The surface this antibody covered was a compact patch of a PTS EIIA type-4 domain-containing protein from Gemmatimonadota. A short strand with hydrophobic side chains led into a glycine-rich loop, and then into a helix with two adjacent aspartates near its start. No one measured binding here: every structure and outcome below came from computational prediction.

The target sequence: MSDGVEQETPVRAIVAGHGTFASGIISAVDQITGRGGQFVAFSNTGLGLDDIQGTLAAALDASHARVIFTDLPAGSCTMAVRRMIRDRPGVLLVTGINLSLLLDFAMQDDADPAHAVQAALDRGRASMVVHGA

The starting antibody Fv: VH: EVQLQESGPSLVKPSQTLSLTCSVTGDSITSGLWSWIRKFPGNKLEYMGYILQLGVIIYHPSLKSRISITRDTSKNQYYLQLNSVTTEDTATYYCASLEGDVWGAGTTVTVSS VL: DIVLTQSPATLSVTPGDSVSLSCRASQSVDDDLHWYQQKSHESPRLLIKYVSQSVSGIPSRFSGSGSGTDFTLSINSVETEDFGMYFCQQNSRRPRTFGGGTKLEIK

Residues are numbered sequentially along each chain, not by an antibody numbering scheme. The prefixes H: and L: mark the binder's heavy and light chains, and residues without a prefix belong to the target. A script chose the edits, applying each set to the best design so far.

The first round tried H:L52P/L:N91D. H:Leu52, in CDR-H2, had rested against Asp51, while L:Asn91, in CDR-L3, had grazed Gly46, Gly48 and Leu49. With these edits in place, the binder was predicted to hold the target far more loosely. The model could not place it with confidence, so there were no new contacts to read. Proline may have distorted CDR-H2, or the added negative charge may have been unwelcome near the target's aspartates.

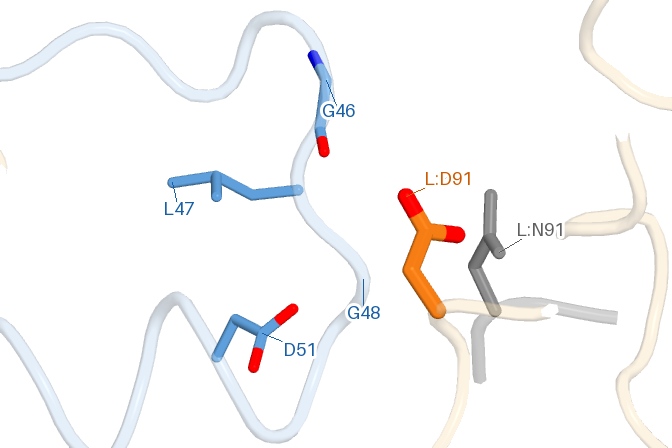
The L:N91D edit near Gly46, Leu47, Gly48 and Asp51, with the old side chain in gray, the new one in orange and target residues in blue. Throughout, dashed lines are the polar contacts of just the one model drawn; the text counts only contacts that most of the models share.

Round two made the edit H:I57T, at a CDR-H2 position with no lasting contact with the target. Honestly, the mutant looked like a step backward in the prediction. Its position on the target became uncertain, and the contacts did not explain why. Perhaps the isoleucine helped support the loop in a way that the smaller, polar threonine could not.

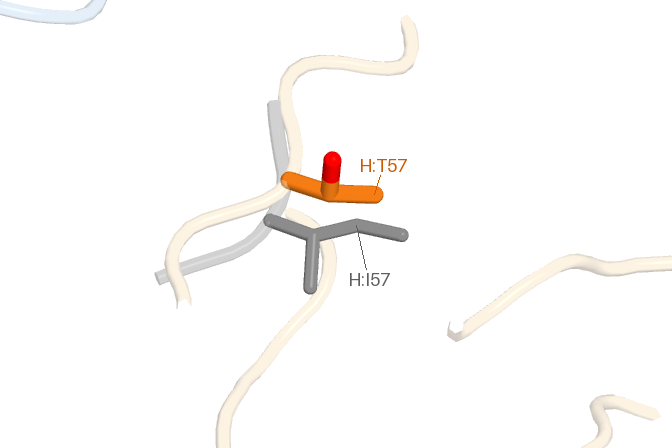
The H:I57T edit, with no target residue near enough to be drawn.

Round three paired two CDR-L3 edits, L:S92Y/L:R93K. L:Ser92 had brushed Gly48, Leu49 and Asp50, and L:Arg93 had formed a salt bridge with Asp50 while sitting near the like charge of Arg83. Predicted binding by this variant trailed that of the best design so far, and no reliable arrangement emerged. Tyrosine may have been too bulky, or lysine may have been a poor match for the reach and hydrogen bonding of arginine.

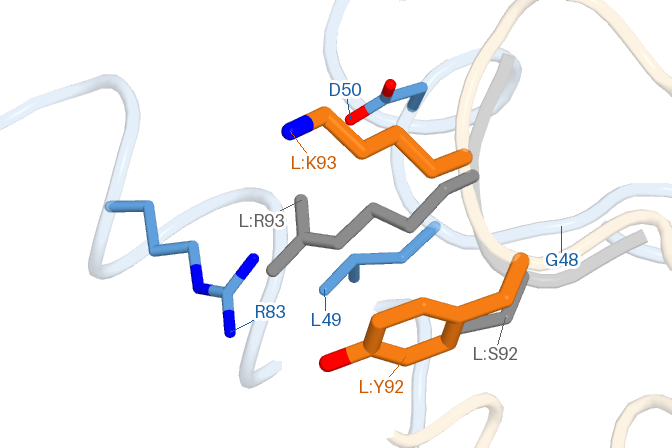
The L:S92Y/L:R93K edits beside Gly48, Leu49, Asp50 and Arg83.

In round four came H:Y50L/H:E99D. H:Tyr50, in CDR-H2, had both leaned on Asp51 and hydrogen-bonded to it, and H:Glu99, in CDR-H3, had lain against Thr45. The variant was computed to bind the target worse, and the model was unsure how it would dock. Leucine has no hydroxyl to offer Asp51, and aspartate is shorter than glutamate, so either edit could have cost a contact.

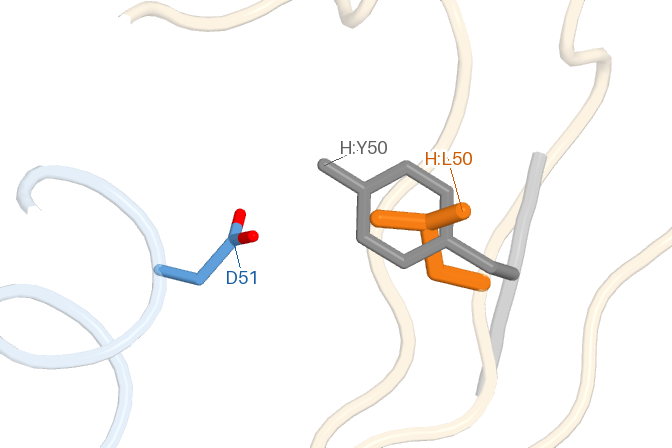
The H:Y50L edit next to Asp51.

Round five tested H:L33M/L:R94G. H:Leu33, in CDR-H1, had touched Leu47. L:Arg94, in CDR-L3, had pressed against Asp50 and Asp51, with a backbone hydrogen bond to the former and a salt bridge to the latter. It seemed from the model that this variant bound less strongly than the best design so far. Again the complex was too uncertain to inspect. Glycine removed a positive charge and probably loosened the loop, though the methionine could also have contributed.

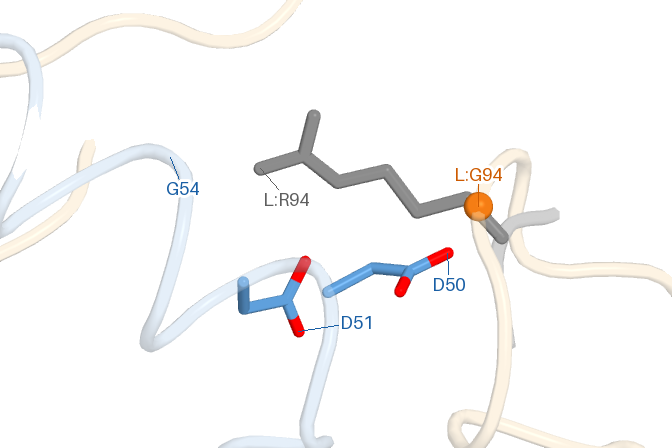
The L:R94G edit near Asp50, Asp51 and Gly54.

Round six tried H:L54F. This CDR-H2 leucine had sat against Val40 on the strand and Ala59 on the helix. Once the edit was made, the binder was expected to grip the target far more tightly. H:Phe54 kept those contacts and also reached Phe42 and Thr55. The broad ring probably filled the largely hydrophobic space between strand and helix more completely than leucine had. This became the best design so far.

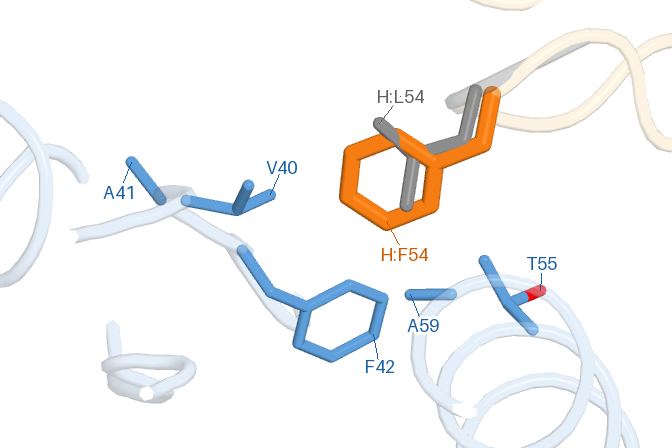
The H:L54F edit among Val40, Ala41, Phe42, Thr55 and Ala59.

Round seven replaced two CDR-L3 arginines with L:R94Y/L:R96G. L:Arg94 had engaged both aspartates, while L:Arg96 had made its own salt bridge to Asp51 and a hydrogen bond to the backbone of Gly46. The modelled mutant looked like a big step backward, with no dependable placement on the target. Stripping Asp51 of both its positive partners was the likely reason.

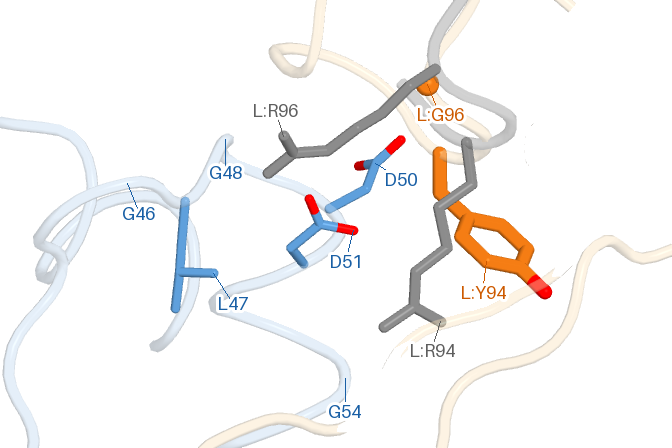
The L:R94Y/L:R96G edits facing Gly46, Leu47, Gly48, Asp50, Asp51 and Gly54.

Round eight returned to L:Ser92 and its faint contacts with Gly48, Leu49 and Asp50, this time with L:S92L alone. Computed binding by the variant surpassed that of the best design so far. L:Leu92 nestled against Leu49, and its backbone now hydrogen-bonded to the backbone at Leu49 and Asp50. Hydrophobic contact between the leucines may have settled the loop close enough for those bonds to form. The earlier tyrosine had come with a second edit, so it did not establish a size limit here. L:Leu92 was carried forward with H:Phe54.

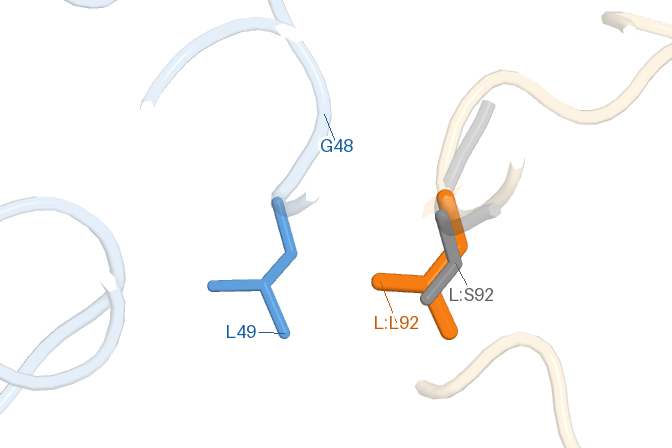
The L:S92L edit beside Gly48 and Leu49.

Round nine combined H:F54S/L:R94N. H:Phe54 had spanned Val40, Phe42, Thr55 and Ala59, and L:Arg94 had held Asp50 and bridged to Asp51. The variant was predicted to bind the target much worse. H:Ser54 found no stable contact, and its neighbors slipped too: H:Leu52 left Asp51, and H:Gln53 lost both Phe42 and its hydrogen bond to the Ser43 backbone. L:Asn94 kept the Asp50 contacts but offered Asp51 a neutral hydrogen bond instead of a salt bridge. The pattern suggested that the ring had anchored CDR-H2, although the two edits could not be weighed separately.

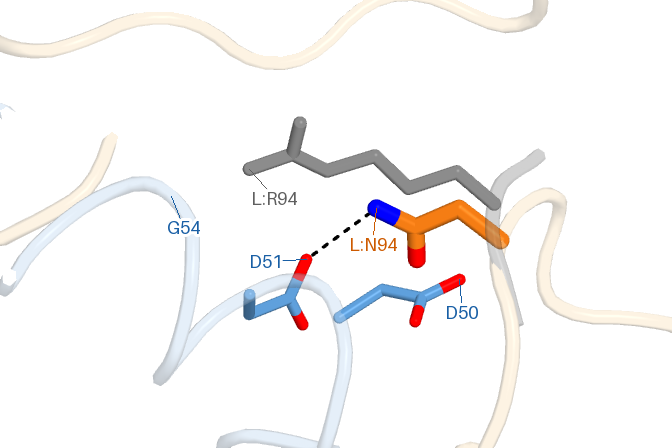
The L:R94N edit near Asp50, Asp51 and Gly54.

Round ten brought H:I58V/L:N91I. H:Ile58, in CDR-H2, had only skimmed Asp51, and L:Asn91 had been just as lightly involved with Gly46, Gly48 and Leu49. The variant seemed, in the prediction, to bind more strongly than the best design so far. Both new side chains stayed at the margins, H:Val58 by Asp51 and L:Ile91 by Gly46, Leu47 and Gly48. Elsewhere, H:Gln53 gained a hydrogen bond to the Ala41 backbone, and H:Leu33 came away from Leu47. A small shift in how the binder sat may have been responsible, but neither edit could claim the credit alone. Both were kept.

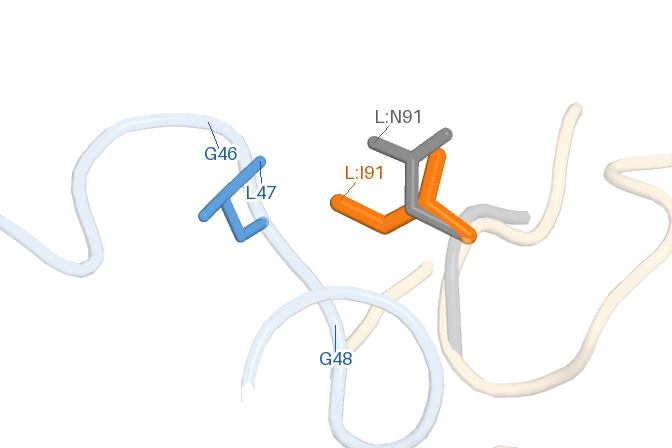
The L:N91I edit alongside Gly46, Leu47 and Gly48.

Round eleven tested H:L98E in CDR-H3, where the leucine had made glancing contact with Gly46 and Leu47. With glutamate there, the binder was modelled as holding the target much more loosely. H:Glu98 lay against Thr45, while H:Gln53 lost its hydrogen bond to the Ser43 backbone. A negative charge next to H:Glu99, facing an uncharged stretch of the target, may have been costly to bury and may have nudged the heavy chain out of position.

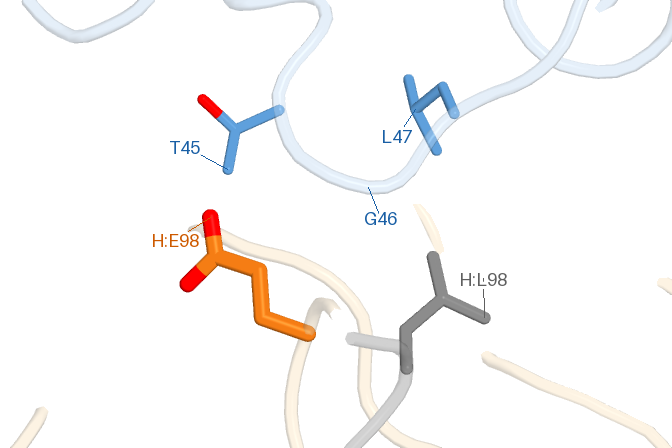
The H:L98E edit near Thr45, Gly46 and Leu47.

Round twelve made the single edit L:R94L, replacing the arginine that had contacted Asp50 and paired with Asp51. Honestly, the computed result looked like a step backward. L:Leu94 preserved the backbone hydrogen bond and the contact with Asp50, and H:Val56 settled onto Thr55, but the salt bridge was gone. With no second edit to confuse matters, this was the clearest sign that the charge mattered, and it fit the losses seen when glycine, tyrosine or asparagine had stood here.

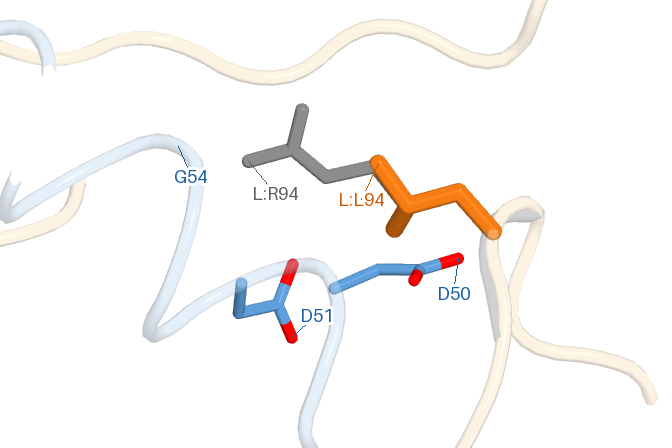
The L:R94L edit near Asp50, Asp51 and Gly54.

Round thirteen tried H:V56M, at a CDR-H2 valine that by then only brushed Thr55 and Ala58. Predicted binding by the variant fell short of the best design so far. H:Met56 actually made firmer contact, lying on Gly54 and Thr55, so the contacts alone did not account for the loss. Pinning a long, flexible side chain against the helix may have cost more than it returned.

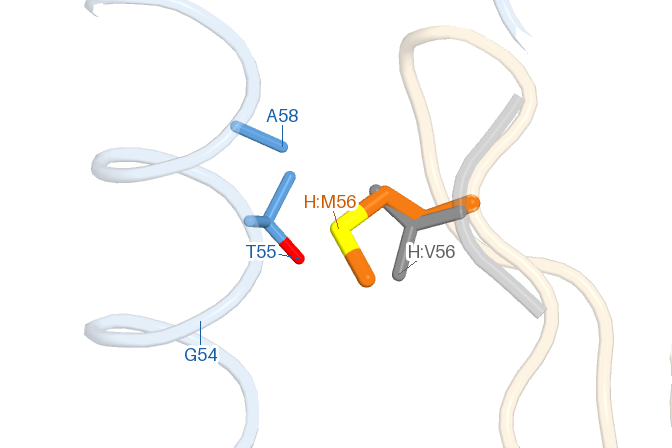
The H:V56M edit beside Gly54, Thr55 and Ala58.

Round fourteen made the edit L:V51A in CDR-L2, where the valine had no consistent contact with the target. The variant was expected to bind about as well as the best design so far. L:Ala51 also stayed clear of the target, which probably explained the indifference, and the edit was not kept.

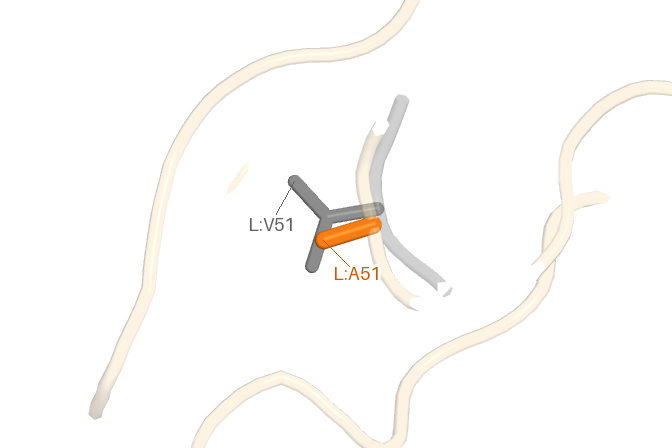
The L:V51A edit, with no target residue close enough to appear.

The best design overall was therefore the one from round ten, carrying H:L54F/H:I58V/L:N91I/L:S92L. Its interface was modelled with confidence, and it was predicted to bind far better than the starting antibody.

The final sequence: VH: EVQLQESGPSLVKPSQTLSLTCSVTGDSITSGLWSWIRKFPGNKLEYMGYILQFGVIVYHPSLKSRISITRDTSKNQYYLQLNSVTTEDTATYYCASLEGDVWGAGTTVTVSS VL: DIVLTQSPATLSVTPGDSVSLSCRASQSVDDDLHWYQQKSHESPRLLIKYVSQSVSGIPSRFSGSGSGTDFTLSINSVETEDFGMYFCQQILRRPRTFGGGTKLEIK

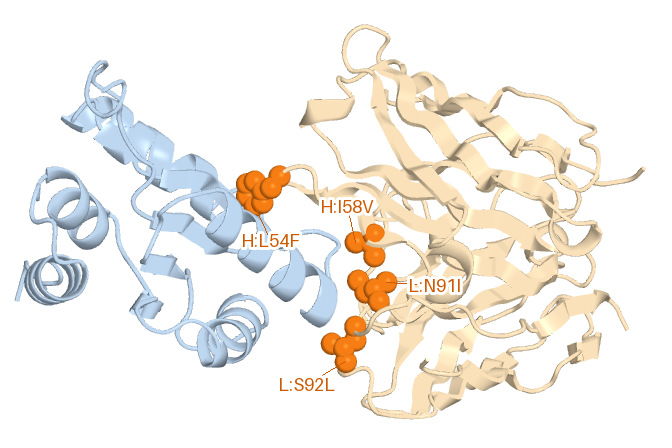
The whole final complex, with the target in pale blue, the binder in pale orange and the side chains that differ from the start as orange spheres.

The predictions favored a binder that met this target's hydrophobic and acidic regions each on its own terms. The space lined by Val40, Phe42, Thr55 and Ala59 suited a large aromatic side chain, H:Phe54, and Leu49 suited a hydrophobic partner, L:Leu92. The aspartates favored positive charge, with L:Arg93 on Asp50 and both L:Arg94 and L:Arg96 on Asp51, although only L:Arg94 was tested alone. H:Tyr50 and H:Leu52 completed the setting around Asp51, H:Gln53 hydrogen-bonded to the strand's backbone, and H:Glu99 rested on Thr45.

The predictions argued against neutral replacements for L:Arg94, an acidic residue at H:98, methionine at H:56 and threonine at H:57, even though that position made no steady contact. Shrinking H:Phe54 or putting proline at H:52 also looked risky, though each was tried only in a pair. What the models favored was extra hydrophobic bulk where the target had a hydrophobic surface to receive it, with the salt bridges left intact.